# Antibody Fv mutations against a Flavobacteriaceae T9SS type A sorting domain-containing protein

Target sequence: MYPNPVSNQLIIEAKEEIQKITIYNLLGKDVLAKKQVNKTTTIQTSGLQKGVYIVKMTINGKESISKFIKK

Starting Fv, numbered sequentially along each chain: VH: EVQLVESGGGLVQPGGSLRLSCAASGFNVEYYTVHWVRQAPGKGLEWVASIFALYEKTSYADSVKGRFTISADTSKNTAYLQMNSLRAEDTAVYYCARDDIYFDSSGGFDFVTDYWGQGTLVTVSS VL: DIQMTQSPSSLSASVGDRVTITCRASQSIGNNLAWYQQKPGKAPKLLIYSASSLQSGVPSRFSGSRSGTDFTLTISSLQPEDFATYYCQQNDFKRLRLTFGQGTKVEIK

This is the structural model for those sequences.
């Protein structure tokens, strides 16, 4: 995922197609969800408040979790 | 490698002031919570103050509120603790430490204090 | 505010003993509890996070568990290098505050 920190756009690149992406704030609120994306996707982040966000992704039926920083 | 290095401790008279520094490397102090935690001789750990510069948020223990100010200079990647109106009970080793986010297997997360500095000694005595 | 009541305040044990230290939260904190080891003259070292997760590089003789608001640190077979003081810690990120137990000093007989 890059850039991190992010301002306007977050680029997510995976080795395989991404079945689902969900982004949460630290209160656990869903701020974005996408399904059936390619190996690479661009997330618009200009509307997000600055802070730490949690990203859950499903690839080949497996979940992964990471963070990014909105500045 | 993540590292925190405290400095600025020393001997000071009651009512005096000191400024402690916490120089960070291996991470950007703006994007992580930084804590000051103190330990009086022979005593346990006591939380003093915290800053999360990204959120422009600070917090203080009741025992230091109004006397101590935590801050960060993101251009120097350094957090500070300005200590005013010092008292004998402020005598302690002062540690800085940071949080990071850790994930569990169920998709939950936690903030964990994972790195500490070596500490700097503050002695408040006549 | 959340209070952490840690017991015992100190204990003496022999090499090879099973050692148990407890920490009780004054209210529900889920799994938001960490355990630290501190040796004299040194900074605390993270052992266990999220109640039961072992930090990288920490020997497997250390383990943590939770039952409701009661948390336990166990050393399955005490070693000479485990002489130290142990602290539990709760991290209240929403309020940006930390709370520590009073500590348990483990002395080797």
């Amino acid at each position: 995922m890059y850039p991190n920190p992010v301002s306007n756009q977050l680029i997510i690149e995976a080795k395989e197609e991404i079945q689902k992406i969900t982004i949460y704030n630290l209160l656990g609120k869903d701020v974005l969800a996408k399904k059936q994306v390619n190996k690479t996707t661009t997330i618009q982040t200009s509307g997000l408040q600055k802070g730490v966000y949690i990203v859950k992704m499903t690839i080949n039926g497996k979940e992964s979790i990471s963070k990014f920083i909105k500045k | 490698e993540v590292q925190l290095v405290e400095s600025g401790g020393g001997l000071v008279q009651p009512g005096g002031s000191l400024r402690l520094s916490c120089a960070a490397s291996g991470f950007n102090v703006e994007y992580y919570t930084v804590h000051w935690v103190r330990q009086a001789p022979g005593k346990g750990l006591e939380w003093v103050a915290s800053i999360f510069a990204l959120y422009e948020k600070t917090s203080y223990a009741d025992s230091v509120k109004g006397r101590f100010t935590i801050s960060a200079d993101t251009s120097k990647n350094t957090a500070y603790l300005q200590m005013n109106s010092l008292r004998a009970e402020d005598t302690a080793v002062y540690y800085c430490a940071r949080d990071d986010i850790y994930f569990d297997s169920s998709g939950g997360f936690d903030f964990v204090t994972d790195y500490w500095g070596q500490g700097t000694l503050v002695t408040v005595s006549s | 505010d959340i209070q952490m009541t840690q017991s015992p305040s100190s204990l003496s044990a022999s090499v090879g003993d099973r050692v148990t230290i407890t920490c009780r939260a004054s209210q529900s904190i889920g799994n938001n509890l960490a355990w630290y080891q501190q040796k004299p003259g040194k900074a605390p070292k993270l052992l266990i996070y999220s109640a039961s997760s072992l930090q990288s590089g920490v020997p497997s003789r250390f383990s943590g568990s939770r039952s409701g608001t009661d948390f336990t640190l166990t050393i399955s077979s005490l070693q000479p290098e485990d002489f130290a003081t142990y602290y539990c810690q709760q991290n209240d990120f929403k309020r940006l505050r930390l709370t520590f137990g009073q500590g348990t000093k483990v002395e080797i007989k």

All structures and binding outcomes here are computed predictions, not measurements.

## Arginine in place of heavy-chain Phe109

In the model, arginine here renders the binder less sticky toward the target. Phe109 rests against target Leu26 and Ile54, whereas arginine only grazes them and nearby Leu27 and Gly28. Contacts also shift elsewhere, and heavy-chain Gly107 loses its backbone hydrogen bond to target Lys56. A charge probably suits this hydrophobic patch poorly. The starting design remains the reference.

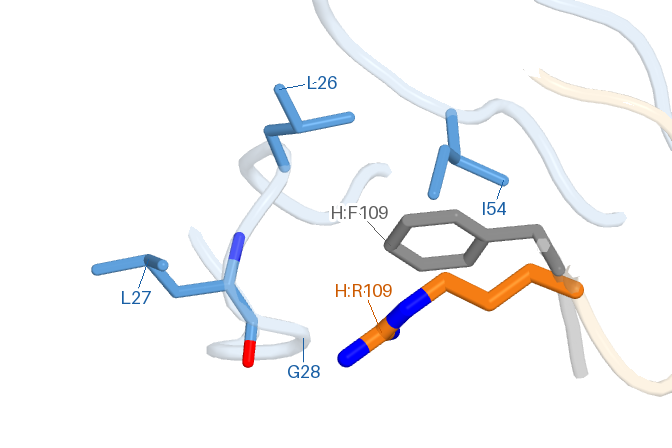
Arginine (orange) in place of heavy-chain Phe109 (gray), with target Leu26, Leu27, Gly28 and Ile54 (blue). Here and below, any dashes link polar atoms that lie close in one sampled model; the text goes by what most predictions agree on, which may be fewer bonds.

## Isoleucine in place of heavy-chain Ala53

Note on this mutation: predicted binding goes up. Neither side chain holds a steady target contact, but heavy-chain Tyr31 now reaches target Lys71. The bulkier residue may act indirectly, by adjusting neighbouring loops. This variant becomes the reference.

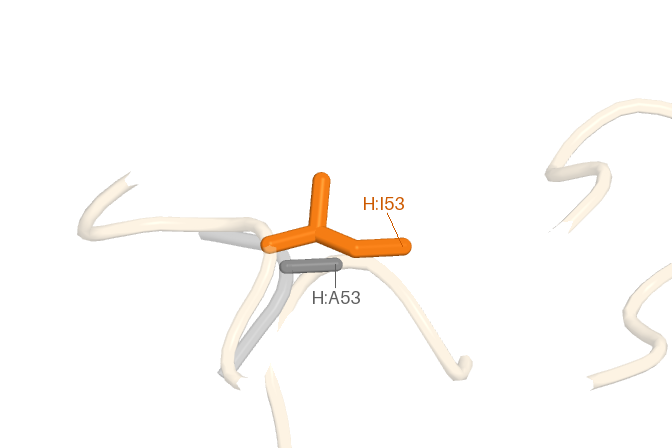
Isoleucine in place of heavy-chain Ala53, with no target residue close enough to draw.

## Leucine in place of heavy-chain Tyr32, arginine in place of Ile101

Applied together, these mutations are predicted to be highly detrimental to binding. In the reference, Tyr32 skims target Lys67, while Ile101 lies against target Ile54 and Lys67. The variant cannot be placed reliably. Repulsion between arginine and the lysine is plausible, but neither mutation is tested alone. Both are dropped.

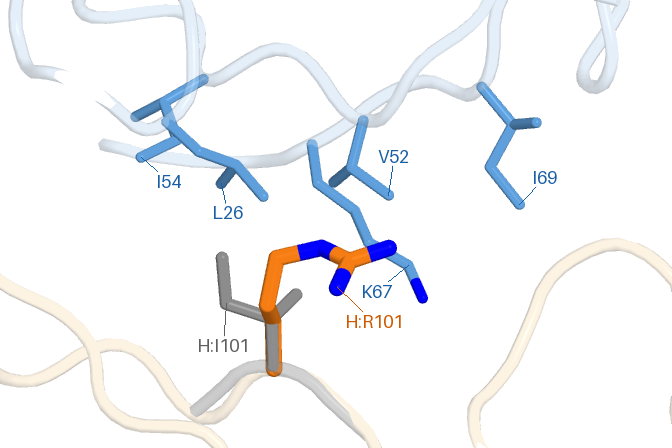
Arginine in place of heavy-chain Ile101, overlaid on the reference pose near target Ile54 and Lys67.

## Valine in place of heavy-chain Phe52, glutamine in place of Leu54, serine in place of Tyr55

This variant is predicted to bind far less tightly than the reference. Beforehand, Phe52 brushes target Val52, and Leu54 covers target Lys50, Gly51 and Ile69. Tyr55 meets target Leu26 and Gly51 and hydrogen-bonds to the Val52 backbone. The variant's pose is uncertain, but smaller or more polar residues probably strip CDR-H2 of packing surface. The reference stands.

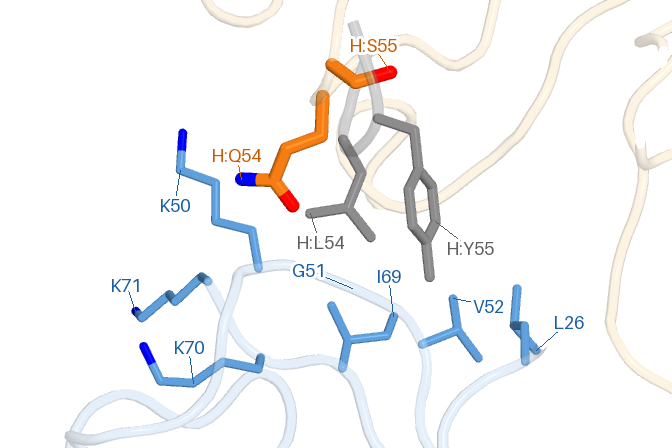
Glutamine and serine in place of heavy-chain Leu54 and Tyr55, overlaid on the reference pose near target Leu26, Gly51 and Ile69.

## Leucine in place of heavy-chain Gly107

Put simply, leucine here is expected to leave the binder sticking much as before. Glycine lightly touches target Lys56 and Ile65, while leucine settles against Glu63 and Ile65. The added packing brings no clear benefit, so the reference is unchanged.

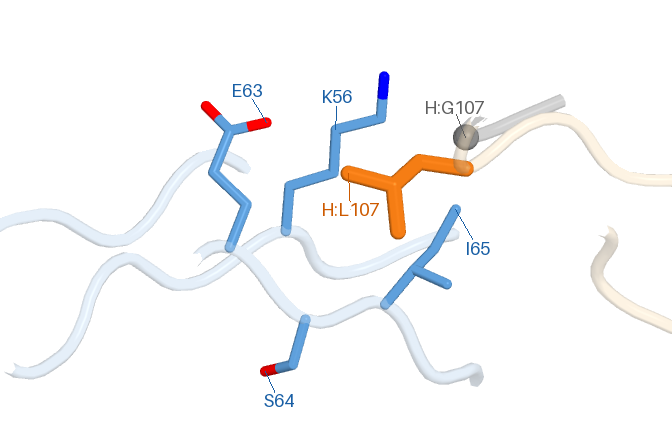
Leucine in place of heavy-chain Gly107, with target Lys56, Glu63, Ser64 and Ile65.

## Valine in place of heavy-chain Asp110

With valine in place, computed binding is about the same as for the reference. Neither residue steadily engages the target. Heavy-chain Ile101 picks up target Val52 while heavy-chain Tyr31 releases target Lys71, possibly an even trade. The reference is kept.

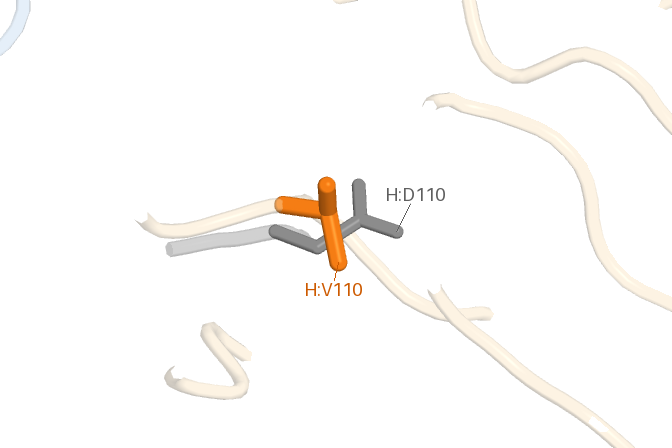
Valine in place of heavy-chain Asp110, with no target residue close enough to draw.

## Leucine in place of heavy-chain Phe103, proline in place of light-chain Phe93

As modelled, this pair renders the binder less sticky. Phe103 spans target Ile54, Ile65 and Ser66, but leucine keeps only Ile65. Proline gives up Phe93's faint contact with target Leu26. New packing elsewhere apparently fails to compensate, though each mutation's share is unresolved. Neither is kept.

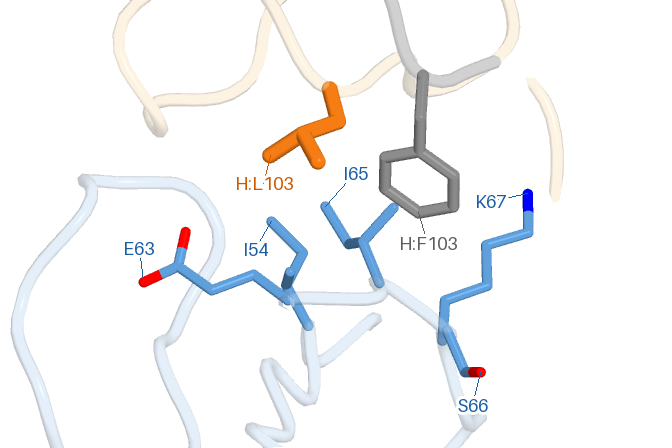
Leucine in place of heavy-chain Phe103, near target Ile54, Ile65 and Ser66.

## Aspartate in place of heavy-chain Glu56, leucine in place of Gly107, valine in place of Asp110

Note on this combination: predicted binding goes up. Glu56 pairs with target Lys50 in the starting design but not in the reference, and the shorter aspartate restores that salt bridge. Leu107 again meets target Glu63 and Ile65, while Val110 makes no steady contact. Those two mutations are neutral singly, which suggests either the aspartate or a joint effect. All three enter the new reference.

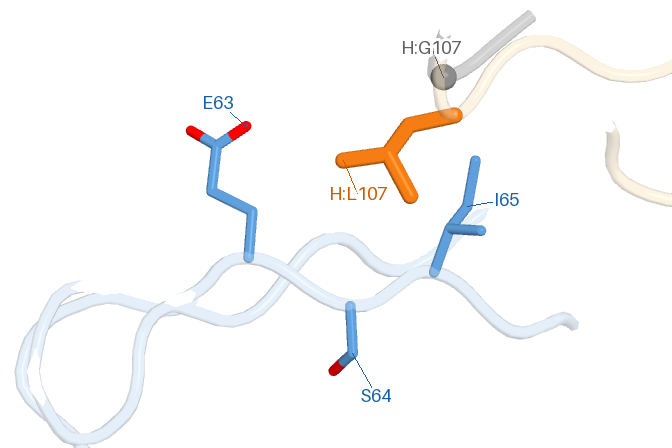
Leucine in place of heavy-chain Gly107, with target Glu63, Ser64 and Ile65.

## Tyrosine in place of heavy-chain Leu54

Applied to this binder, tyrosine is predicted to be strongly detrimental to binding. Leu54 fits against target Lys50, Gly51 and Ile69, whereas the variant has no dependable pose. The ring may be too bulky so close to the target backbone. Leucine stays.

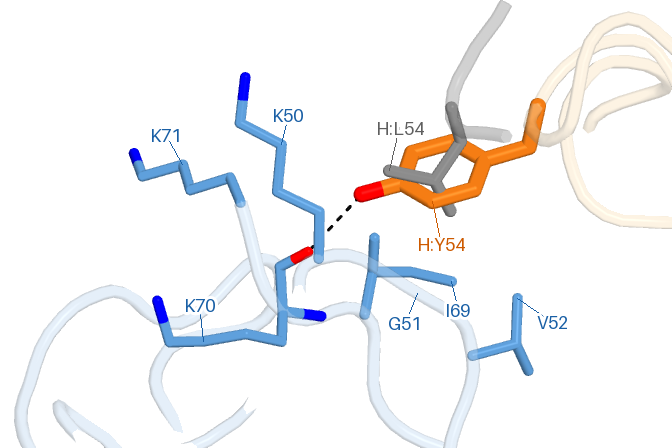
Tyrosine in place of heavy-chain Leu54, near target Lys50, Gly51 and Ile69.

## Valine in place of heavy-chain Phe103, aspartate in place of Phe109, methionine in place of light-chain Lys94

This variant is computed to bind less tightly than the reference. Val103 keeps target Ile65 and Ser66 but trades Ile54 for Lys67. Asp109 also loses target Ile54 and scarcely reaches Leu26. Met94 leans on target Leu27, which lysine only grazes. Losing both rings from the hydrophobic patch probably outweighs the added contacts. The reference holds.

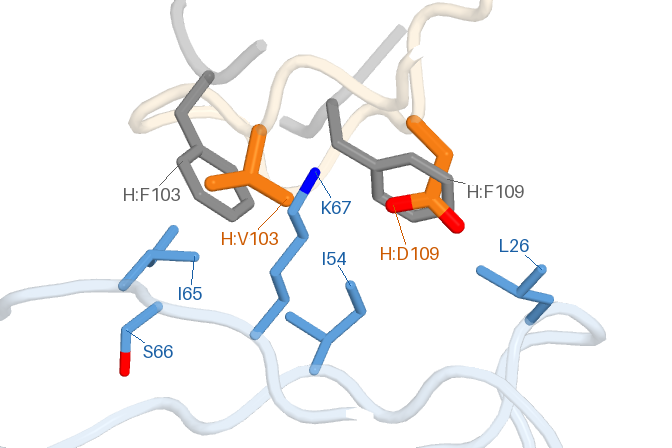
Valine and aspartate in place of heavy-chain Phe103 and Phe109, near target Leu26, Ile54 and Ile65.

## Leucine in place of heavy-chain Tyr31

Put simply, leucine here is predicted to make the binder stick far less tightly. Tyr31, in CDR-H1, bridges target Pro5, Ile69 and Lys71. The variant yields no trustworthy pose, perhaps because leucine lacks the ring's reach and flat face. Tyrosine is retained.

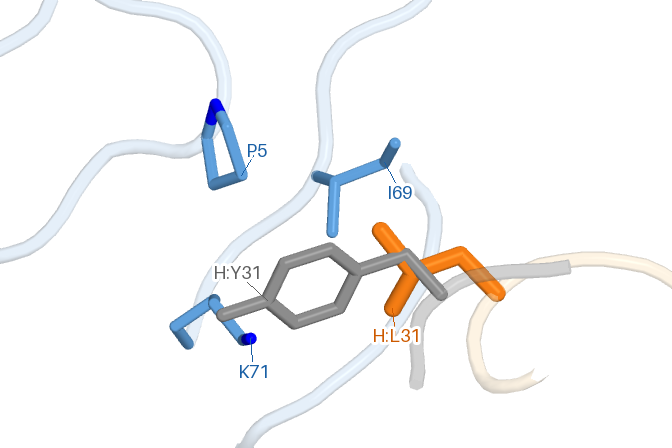
Leucine in place of heavy-chain Tyr31, with target Pro5, Ile69 and Lys71.

## Histidine in place of heavy-chain Tyr31, valine in place of Leu107

With both in place, modelled binding is much weaker than for the reference. His31 keeps target Ile69 but loses Pro5 and Lys71, and Val107 lets go of target Glu63 and Ile65. Heavy-chain Ile101 and Phe103 also shed contacts. Both replacements may be too short, and neither is carried forward.

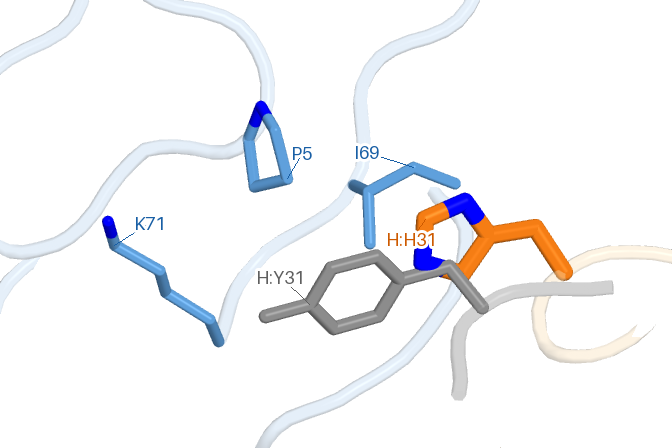
Histidine in place of heavy-chain Tyr31, with target Pro5, Ile69 and Lys71.

## Serine in place of heavy-chain Phe103, asparagine in place of Phe109

In the prediction, these mutations render the binder far less sticky. Ser103 retains only target Ile65, and Asn109 keeps target Ile54 but not Leu26. Light-chain Phe93 loses its packing on Leu26 too. Small polar groups presumably cover this greasy surface less well than rings. Both phenylalanines stay.

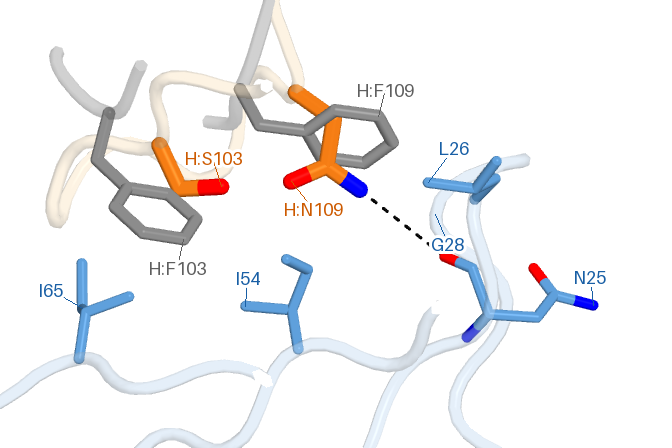
Serine and asparagine in place of heavy-chain Phe103 and Phe109, with the reference overlaid on the new pose near target Leu26, Ile54 and Ile65.

## Phenylalanine in place of heavy-chain Leu54

Note on phenylalanine here: predicted binding goes down sharply. Leucine's fit against target Lys50, Gly51 and Ile69 gives way to an uncertain pose. Tyrosine behaves alike, so ring size or shape is a likelier cause than the hydroxyl. Leucine remains.

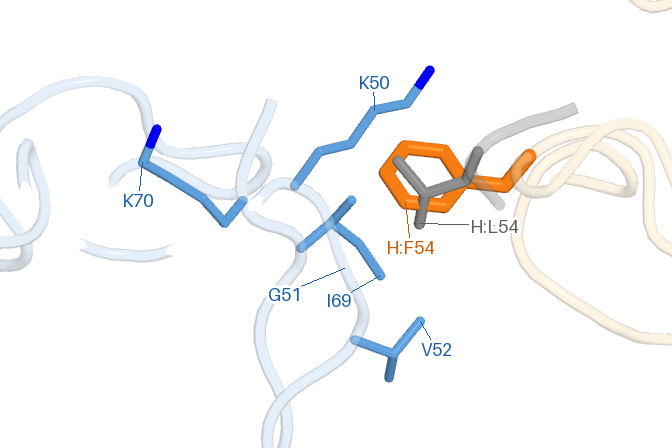
Phenylalanine in place of heavy-chain Leu54, near target Lys50, Gly51 and Ile69.

## Leucine in place of heavy-chain Phe111

Applied here, leucine is predicted to be very detrimental to binding. Phe111 presses on target Leu26, a contact leucine cannot hold, and heavy-chain Phe103 also loses target Ile54 and Ser66. The ring may both cover the target and brace CDR-H3, and it stays in the reference.

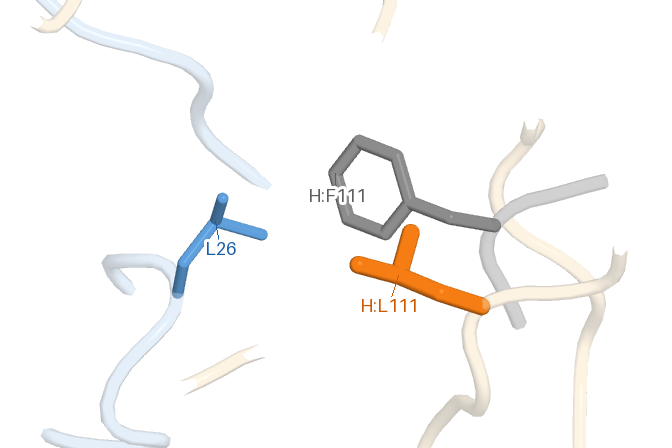
Leucine in place of heavy-chain Phe111, with target Leu26.

## Valine in place of heavy-chain Thr33, tryptophan in place of Phe52

This variant is predicted to bind more tightly than the reference. Where Phe52 only brushes target Val52, the larger tryptophan joins the rings around target Leu26. Heavy-chain Phe103 also gains target Lys67. Neither residue at position 33 steadily contacts the target, so tryptophan is the likelier contributor, though valine could help indirectly. Both are kept.

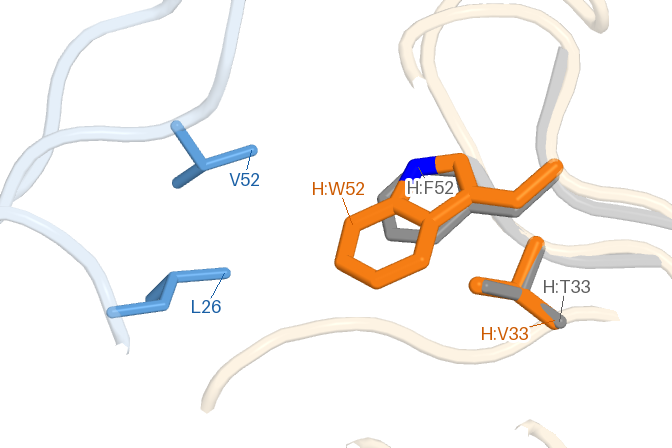
Tryptophan and valine in place of heavy-chain Phe52 and Thr33, with target Leu26 and Val52.

## The resulting design and what the target favors

This last variant is the best overall, with predicted binding far stronger than at the start and a confidently modelled interface. It carries heavy-chain Val33, Trp52, Ile53, Asp56, Leu107 and Val110.

Final Fv: VH: EVQLVESGGGLVQPGGSLRLSCAASGFNVEYYVVHWVRQAPGKGLEWVASIWILYDKTSYADSVKGRFTISADTSKNTAYLQMNSLRAEDTAVYYCARDDIYFDSSLGFVFVTDYWGQGTLVTVSS VL: DIQMTQSPSSLSASVGDRVTITCRASQSIGNNLAWYQQKPGKAPKLLIYSASSLQSGVPSRFSGSRSGTDFTLTISSLQPEDFATYYCQQNDFKRLRLTFGQGTKVEIK

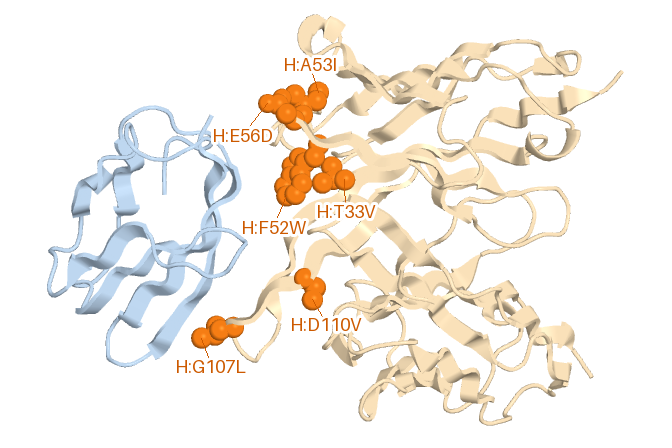
The final complex, with the target pale blue, the binder pale orange and mutated side chains as orange spheres.

The predictions favor aromatic cover over target Leu26, supplied by heavy-chain Trp52, Tyr55, Phe109 and Phe111 and light-chain Phe93, with Phe109 also reaching target Ile54. The target strand from Glu63 to Lys67 takes hydrophobic heavy-chain Ile101, Phe103 and Leu107. Around target Ile69, the models prefer tyrosine at heavy-chain position 31 and leucine at 54.

Two polar contacts appear in both the starting and final models: the salt bridge from heavy-chain Asp100 to target Lys67, and the hydrogen bond from heavy-chain Tyr55 to the target Val52 backbone. The heavy-chain Asp56 salt bridge is absent from the final model and seems less dependable.

On the heavy chain, the predictions argue against aromatic rings at 54, smaller residues at 31 or 111, and charge at 109. Shrinking 103 or charging 101 also looks unfavorable, though that evidence comes only from combined mutations.